The target is 50S ribosomal protein L17 from the Parcubacteria group.

Target sequence: MPYNAQTSKLKRARNQRRALLKSLAANMILHKKICTTETKAKSVRPFVERLISVAKKDSVASRRYAARFLPKNVVTALHTVAAGYHERKGGYTRIVKTISRRRDNTRMAFIEFI

Starting antibody Fv, with the heavy and light chains each numbered sequentially: VH: QVQLQESGPGLVKPSETLSLTCTVSGFSASDYSLHWVRQAPGKGLEWLGVIFPSGMTDYNTPFTSRLTISVDTSKNQFSLKLSSVTAADTAVYYCARLYGHYFLHWGQGTLVTVSS VL: EIVLTQSPDFQSVTPKEKVTITCRASQSVSNYLHWYQQKPDQSPKLLIKHATTLQSGIPSRFSGSGSGTDFTLTINSLEAEDAATYYCQQHFNLPLTFGQGTKLEIK

A model of the two together, with the target as the first chain:
């Protein structure tokens, strides 16, 4: 199959972004609150909220869905967190800004479950 | 509206299996996780385990070899079985539903005494 | 496993006085720390959820504070009906754990 260099580059960038989001989501689910850059917090927020929305109704299917993105122990933690949101439709997380880093002026934020 | 009620024999002989039922109403057993907690007389609360809607369970470490938690969704009932009991298993047994991230709804508790 | 250690184990208190009960977690539980009241022969009753949020129907003399590892339950003006055993409980990770309890008695 002939290789298109532009197509290959786009696939690698997408895979890297997906791996970042999976790692951030896993850390947030395990620790319930993480500190990261504001950009990363805003990027992971919709992914975590979708994971919670699916996990709220715990089933074989919801666990299979979460397992596509998360290790087994994190899938368990996800469903434990999600159980608290059964009667809530969206809005499971918040982003709270912190003091920016001195050197590079990068904005930091907490993302946490409500 | 949400109600949980434990039932089962109040007296169990040593080495036998303690068996309890938690009958629930105001929600479907297929939709929510259910937890079992016990309290020995004059002692604190001890979490035993949980069953999730998927049918998966998680048991507190001391009980992994003796505890079985199950659900019968057609009867809206959860069950607890604890095998090979001793006097140390004498306790009030509660079922409780997690609401949010805390136990809002508890059963009334049932005392199980392990004695010859 | 996350160990919750309450202090004191027991306290005898004069009505109308302020009571403070502490709960220390062996590792951070963020705000996944809840307080329960248990009177003799009754099921536990939720007082404070998520460290600081008063449960509906609980008198305003009860309050909670803290996050991470150090938590406090406060009763600002003790009433006779507050004689009970109080437990903290974490829902940060399984297994769920309770503190050993604090028994309050009225002098």
């Amino acid at each position: 199959m002939p290789y298109n260099a532009q197509t290959s580059k786009l696939k690698r960038a997408r895979n890297q972004r997906r791996a970042l989001l999976k790692s951030l989501a896993a850390n947030m689910i395990l620790h319930k609150k993480i500190c990261t850059t504001e950009t990363k917090a805003k990027s992971v927020r919709p992914f975590v909220e979708r994971l919670i929305s699916v996990a709220k109704k715990d089933s074989v299917a919801s666990r299979r869905y979460a397992a596509r993105f998360l290790p087994k122990n994190v899938v368990t933690a996800l469903h434990t967190v999600a159980a608290g949101y059964h009667e809530r439709k969206g809005g499971y997380t918040r982003i709270v800004k912190t003091i920016s880093r001195r050197r590079d002026n990068t904005r930091m934020a907490f993302i946490e479950f409500i | 509206q949400v109600q949980l009620q434990e039932s089962g024999p109040g007296l169990v002989k040593p080495s036998e299996t303690l068996s309890l039922t938690c009958t629930v109403s105001g929600f479907s057993a297929s939709d929510y996780s259910l937890h079992w907690v016990r309290q020995a007389p004059g002692k604190g609360l001890e979490w035993l385990g949980v069953i999730f809607p998927s049918g998966m369970t998680d048991y507190n470490t001391p009980f992994t070899s003796r505890l079985t938690i199950s659900v019968d969704t057609s009867k809206n009932q959860f069950s607890l079985k604890l095998s090979s009991v001793t006097a140390a298993d004498t306790a009030v047994y509660y079922c409780a539903r997690l609401y949010g991230h805390y136990f809002l709804h508890w059963g009334q508790g049932t005392l199980v005494t392990v004695s010859s | 496993e996350i160990v919750l250690t309450q202090s004191p184990d027991f306290q005898s208190v004069t009505p109308k006085e302020k009571v403070t009960i502490t709960c220390r977690a062996s590792q951070s539980v963020s705000n996944y720390l809840h307080w329960y009241q248990q009177k003799p022969d009754q099921s536990p009753k939720l007082l404070i959820k998520h460290a600081t949020t008063l449960q509906s129907g609980i008198p305003s003399r009860f309050s909670g504070s803290g996050s991470g590892t150090d938590f406090t339950l406060t009763i600002n003006s003790l009433e006779a009906e507050d004689a009970a055993t109080y437990y903290c409980q974490q829902h940060f990770n399984l297994p769920l754990t309770f503190g050993q309890g604090t028994k309050l008695e009225i002098k």

All structures here are predicted, and the effect of each change is judged from how a model scores the interface, so nothing is measured.

Q: In round 1, what does heavy Y32F do? This CDR-H1 tyrosine rests against target H86 and forms a hydrogen bond with it.

A: The variant scores below the starting design, which remains the parent sequence. The model cannot place it with confidence, so its contacts are unknown. Phenylalanine keeps the ring and lacks only the hydroxyl, which suggests that a polar group is useful here.

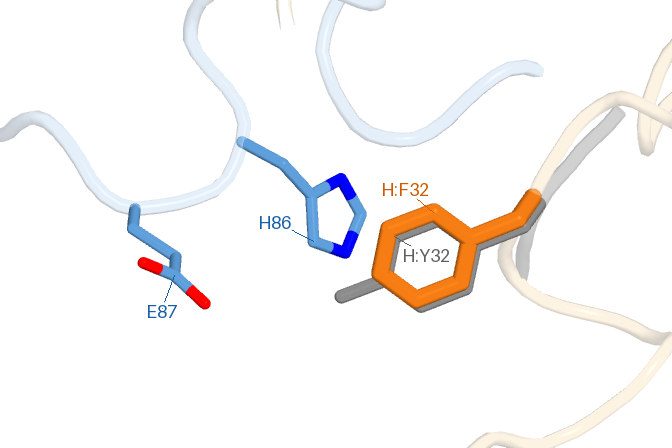
Heavy Y32F beside target H86 and E87, with the old side chain in gray, the new one in orange and target residues in blue. The close-ups each come from a single predicted structure, whose polar contacts are dashed; the text counts only contacts that most of the models share.

Q: Heavy G100, in CDR-H3, only grazes target A83 and G84. How does heavy G100D fare in round 2?

A: Predicted affinity decreases sharply, and no reliable binding geometry emerges. Glycine probably lets the loop lie close to the target helix, where aspartate would need extra room and a partner for its charge.

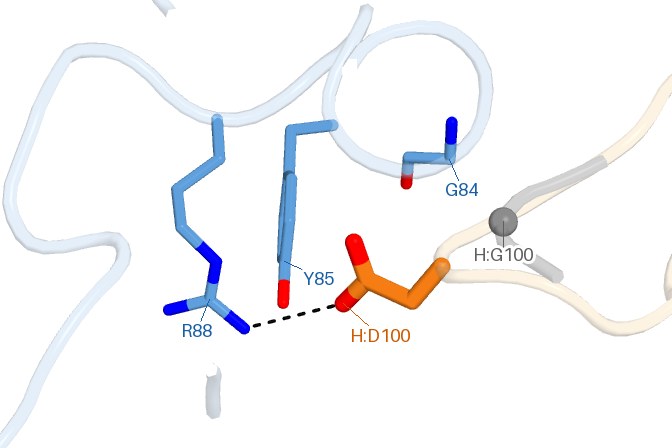
Heavy G100D with target G84, Y85 and R88.

Q: Round 3 tries light N93L in CDR-L3, where the asparagine makes marginal contact with target L30 and K32. What follows?

A: The change is computed to be strongly unfavorable, and the complex is uncertain. Such faint contacts do not explain so large a loss. The polar amide may help to shape the loop in a way leucine cannot.

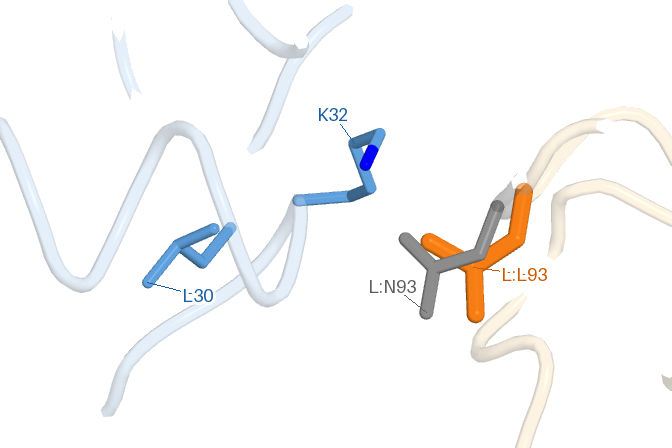
Light N93L near target L30 and K32.

Q: Light F92 lies against target H31 and K32, and its backbone hydrogen bonds to that lysine. What happens with light F92Y in round 4?

A: It scores far below the parent sequence, with no dependable structure to inspect. One possibility is that the added hydroxyl crowds the site or is shielded from water without finding a partner.

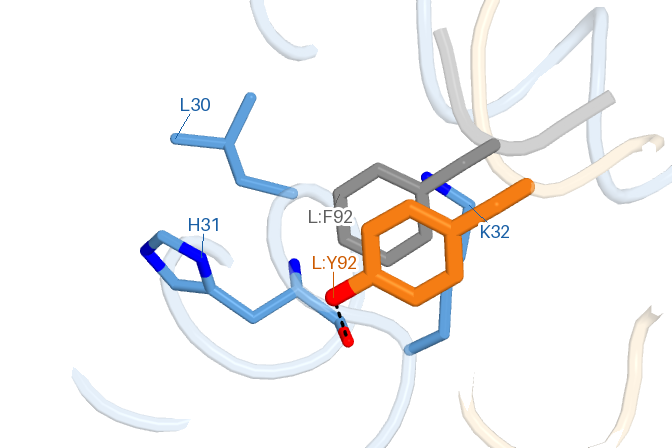
Light F92Y with target L30, H31 and K32.

Q: What is the effect of heavy S54Q + heavy M56I in round 5? In CDR-H2, the serine hydrogen bonds to target D58 and R63 and sits against D58 and S59, while the methionine leans on R63.

A: The pair is expected to reduce affinity greatly, and the model settles on no trustworthy arrangement. Glutamine may be too long for serine's close polar contacts, or branched isoleucine may fit poorly against the arginine. The two effects cannot be separated.

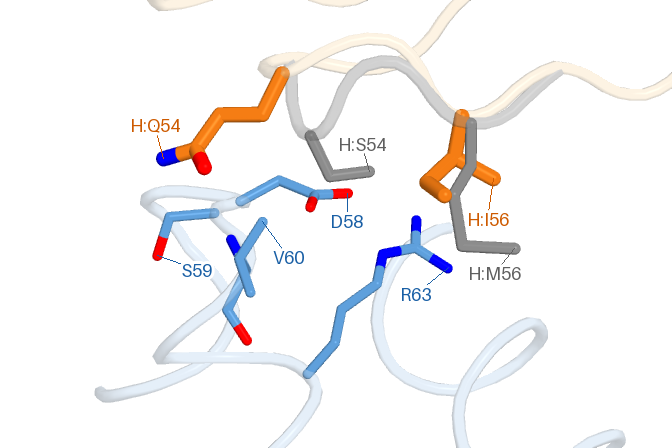
Heavy S54Q + heavy M56I, laid onto the parent sequence's pose, with target D58, S59, V60 and R63.

Q: Light S30, in CDR-L1, has no consistent contact with the target. What does light S30Y bring in round 6?

A: The variant is far inferior by the score. Its placement is uncertain and there is no lost contact to blame, though a bulky ring may be hard to accommodate at this edge of the site.

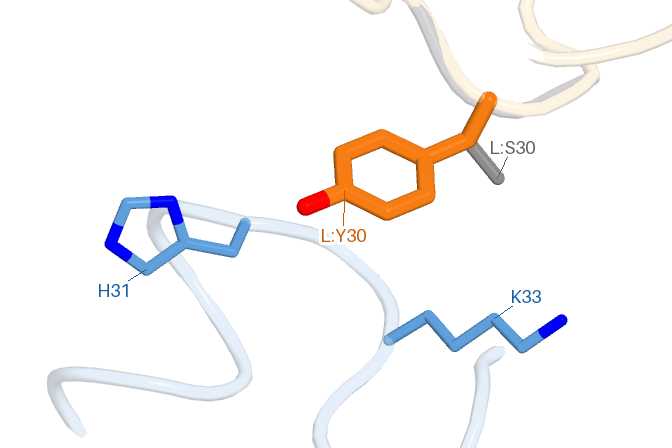
Light S30Y, superimposed on the parent sequence's pose, near target H31 and K33.

Q: Round 7 combines heavy G100D + light F92Y, replacing the glycine near target A83 and G84 and the phenylalanine against target H31 and K32. How do they behave together?

A: Predicted affinity decreases, and again the binding mode is unresolved. The loss is smaller than with either change alone, which the contacts cannot account for. The starting design is still the parent sequence.

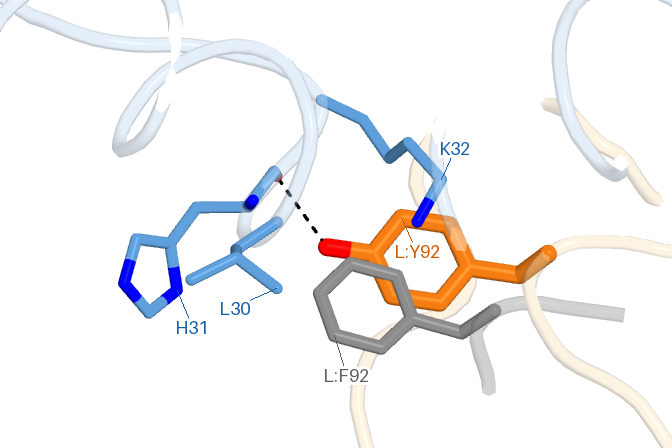
Light F92Y, one of the paired changes, with target L30, H31 and K32.

Q: In round 8, heavy M56F replaces the methionine that lies against target R63. How does it compare?

A: It scores above the parent sequence and is carried forward. Phenylalanine contacts the same arginine, so the gain may come from a better fit to an existing partner. A flat aromatic ring is less flexible than methionine and can form a cation–π interaction with arginine's positively charged group.

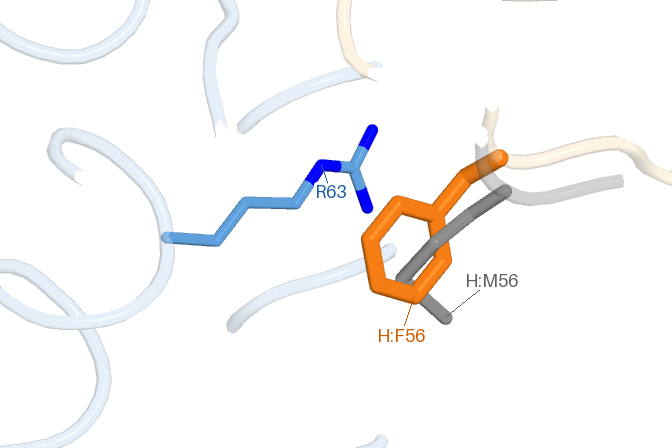
Heavy M56F beside target R63.

Q: Heavy P53 rests on target D58, and heavy G100 skims target A83 and G84. What comes of heavy P53A + heavy G100D in round 9?

A: The combination is computed to be highly unfavorable and yields no reliable complex. The aspartate could be enough to explain this, given round 2. Losing proline might also loosen CDR-H2, but that change is not tested alone.

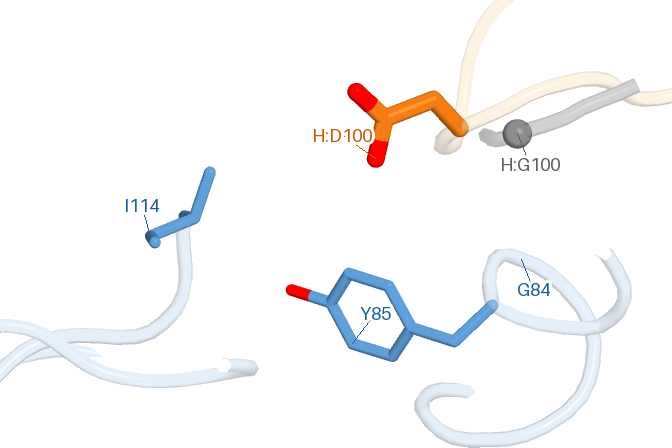
Heavy G100D with target G84, Y85 and I114.

Q: Light Y32, in CDR-L1, presses against target K32. What does light Y32W do in round 10?

A: Predicted affinity increases greatly, and the change joins heavy M56F in the parent sequence. Tryptophan keeps the contact with target K32 and also reaches target V81. Its larger ring system probably covers more nonpolar surface, spanning the lysine's hydrocarbon stem and the valine. Elsewhere, the backbone of heavy S54 gains a hydrogen bond to target D58, hinting at a small adjustment across the interface.

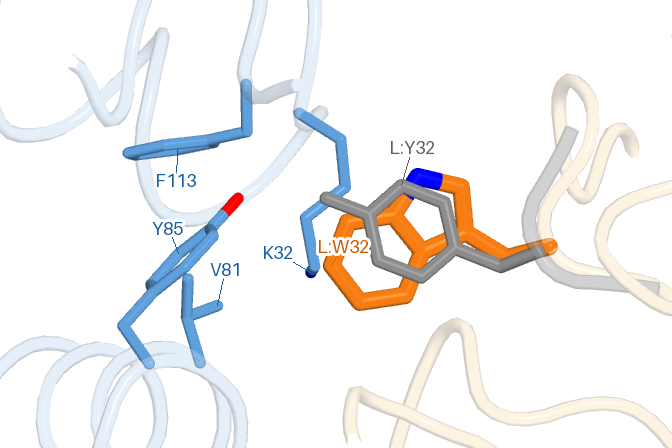
Light Y32W among target K32, V81, Y85 and F113.

Q: Round 11 pairs heavy S33T + light S30V. The heavy serine just brushes target A83, and the light serine has no regular target partner. What is the result?

A: The pair is expected to enhance affinity, and both changes enter the parent sequence. Heavy T33 still only brushes target A83, while light V30 now meets target K33. Heavy F52 also gains contacts with target D58 and H79. Compact valine may fit along the lysine where the tyrosine of round 6 is too large, but neither change can take the credit alone.

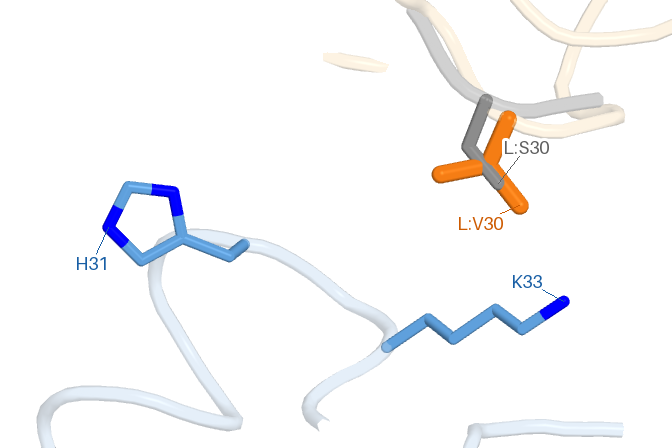
Light S30V with target H31 and K33.

Q: Heavy F52, in CDR-H2, now lies against target D58, H79 and T80. How does heavy F52L fare in round 12?

A: It is inferior by the score, so phenylalanine stays. Leucine still touches target D58 and H79 but loses T80. Hydrophobic character alone seems insufficient, and the breadth of the ring is probably needed to span this patch.

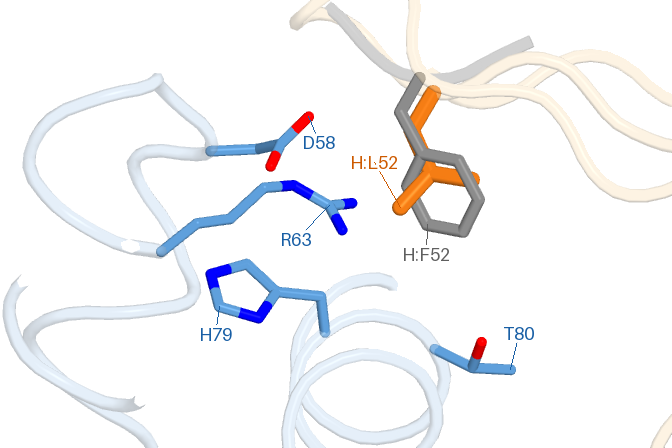
Heavy F52L with target D58, R63, H79 and T80.

Q: What happens with heavy H101I in round 13? This CDR-H3 histidine hydrogen bonds to the backbone of target V81 and nestles against V81, G84 and Y85.

A: The variant scores far below the parent sequence and is dropped. Isoleucine holds no consistent contact with the target. Its side chain cannot form a hydrogen bond, and its branched shape is likely a poor substitute for a flat ring against the helix.

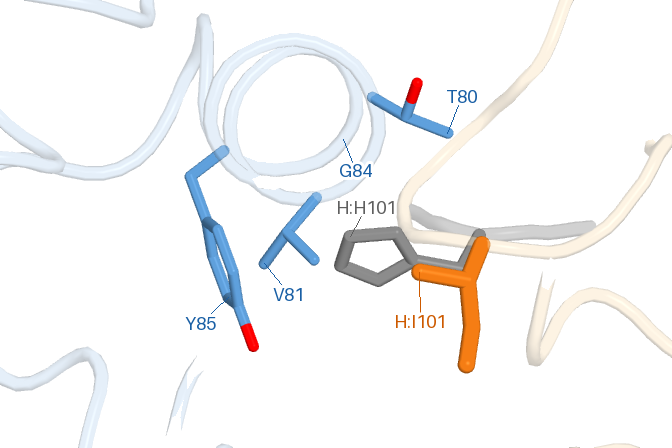
Heavy H101I beside target T80, V81, G84 and Y85.

Q: In the current parent sequence, heavy Y32 rests on target H86 and hydrogen bonds to target E87. What does heavy Y32H do in round 14?

A: Predicted affinity is essentially unchanged, and tyrosine is retained. Histidine also rests on target H86 and hydrogen bonds to it instead of E87. Together with the phenylalanine result, obtained on an earlier parent sequence, this suggests that the position suits a ring able to form hydrogen bonds.

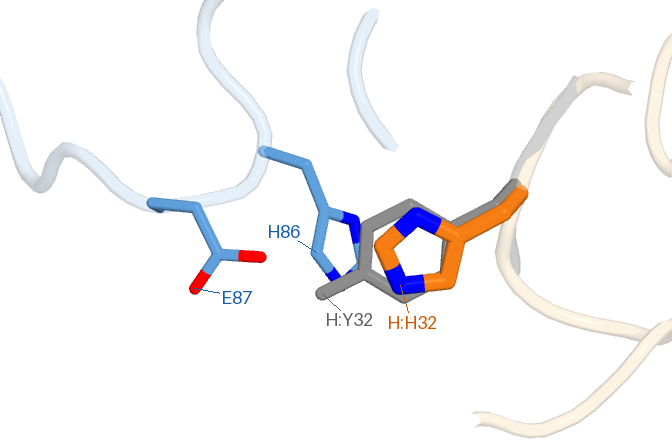
Heavy Y32H with target H86 and E87.

Q: Heavy S54 now hydrogen bonds to target D58 through both backbone and side chain, and sits against D58 and S59. How does heavy S54K compare in round 15?

A: The change is computed to be unfavorable and is not kept. Lysine stays against target D58 and S59, but the hydrogen bonds disappear. Heavy F56 picks up contacts with target S59 and V60, which apparently do not compensate. An opposite charge near the aspartate seems to be worth less than a small, well-placed hydroxyl.

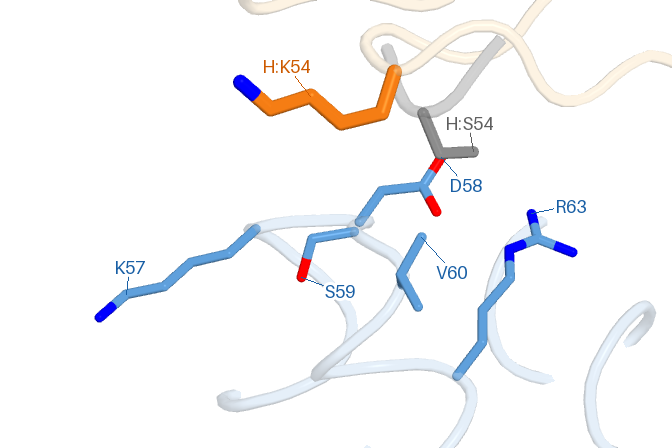
Heavy S54K with target K57, D58, S59, V60 and R63.

Q: Round 16 tries heavy S54N at the same serine, with its hydrogen bonds to target D58 and its contact with S59. What follows?

A: Predicted affinity decreases, so serine remains. Asparagine touches the same residues and keeps a side-chain hydrogen bond to target D58, but the backbone bond is lost. Heavy F52 also loses contact with target D58 and T80. As with lysine, a larger side chain probably disturbs the close fit of CDR-H2.

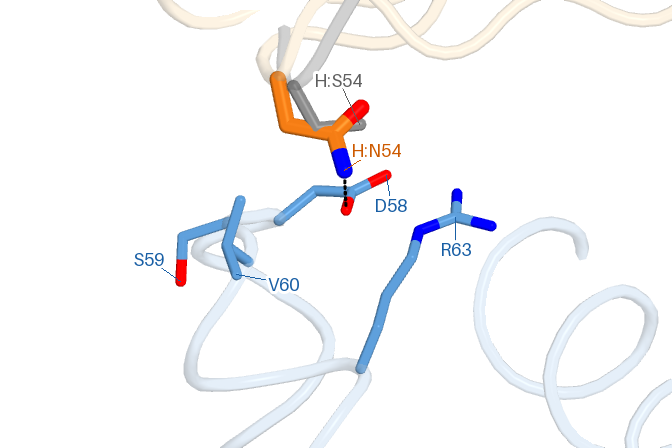
Heavy S54N with target D58, S59, V60 and R63.

The best design in the series carries heavy S33T + heavy M56F + light S30V + light Y32W. It scores far above the starting design, and its interface is predicted with confidence.

Final sequence: VH: QVQLQESGPGLVKPSETLSLTCTVSGFSASDYTLHWVRQAPGKGLEWLGVIFPSGFTDYNTPFTSRLTISVDTSKNQFSLKLSSVTAADTAVYYCARLYGHYFLHWGQGTLVTVSS VL: EIVLTQSPDFQSVTPKEKVTITCRASQSVVNWLHWYQQKPDQSPKLLIKHATTLQSGIPSRFSGSGSGTDFTLTINSLEAEDAATYYCQQHFNLPLTFGQGTKLEIK

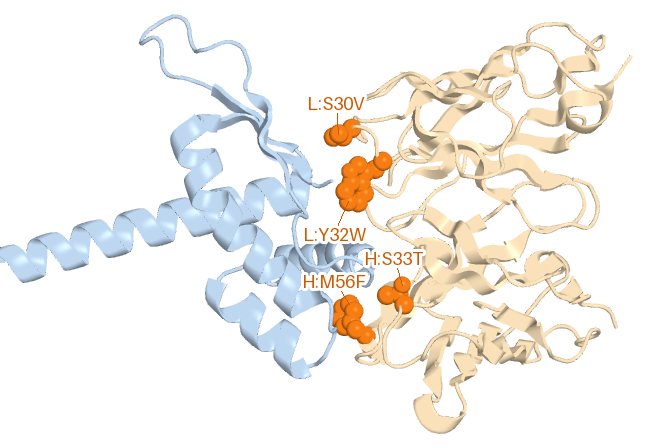
The whole final complex, with the target in pale blue, the binder in pale orange and side chains that differ from the start as orange spheres.

Against this target, the predictions favor broad aromatic side chains supported by closely fitted polar groups. The clearest gains come from tryptophan at light 32, which in the final model touches target K32, V81 and F113, and phenylalanine at heavy 56, against target R63. Phenylalanine is also preferred at heavy 52, across target D58, H79 and T80, and at light 92, beside target H31 and K32. Valine at light 30 and threonine at heavy 33 are favored as a pair.

For polar contacts, the predictions favor serine at heavy 54 next to target D58, histidine at heavy 101 against the backbone of target V81, and tyrosine or histidine at heavy 32 by target H86. They argue against larger side chains at heavy 54, aliphatic replacements for the rings at heavy 52 and 101, and phenylalanine at heavy 32. They also disfavor tyrosine at light 30 or 92, aspartate in place of heavy G100 and leucine in place of light N93, so even positions with little target contact need care.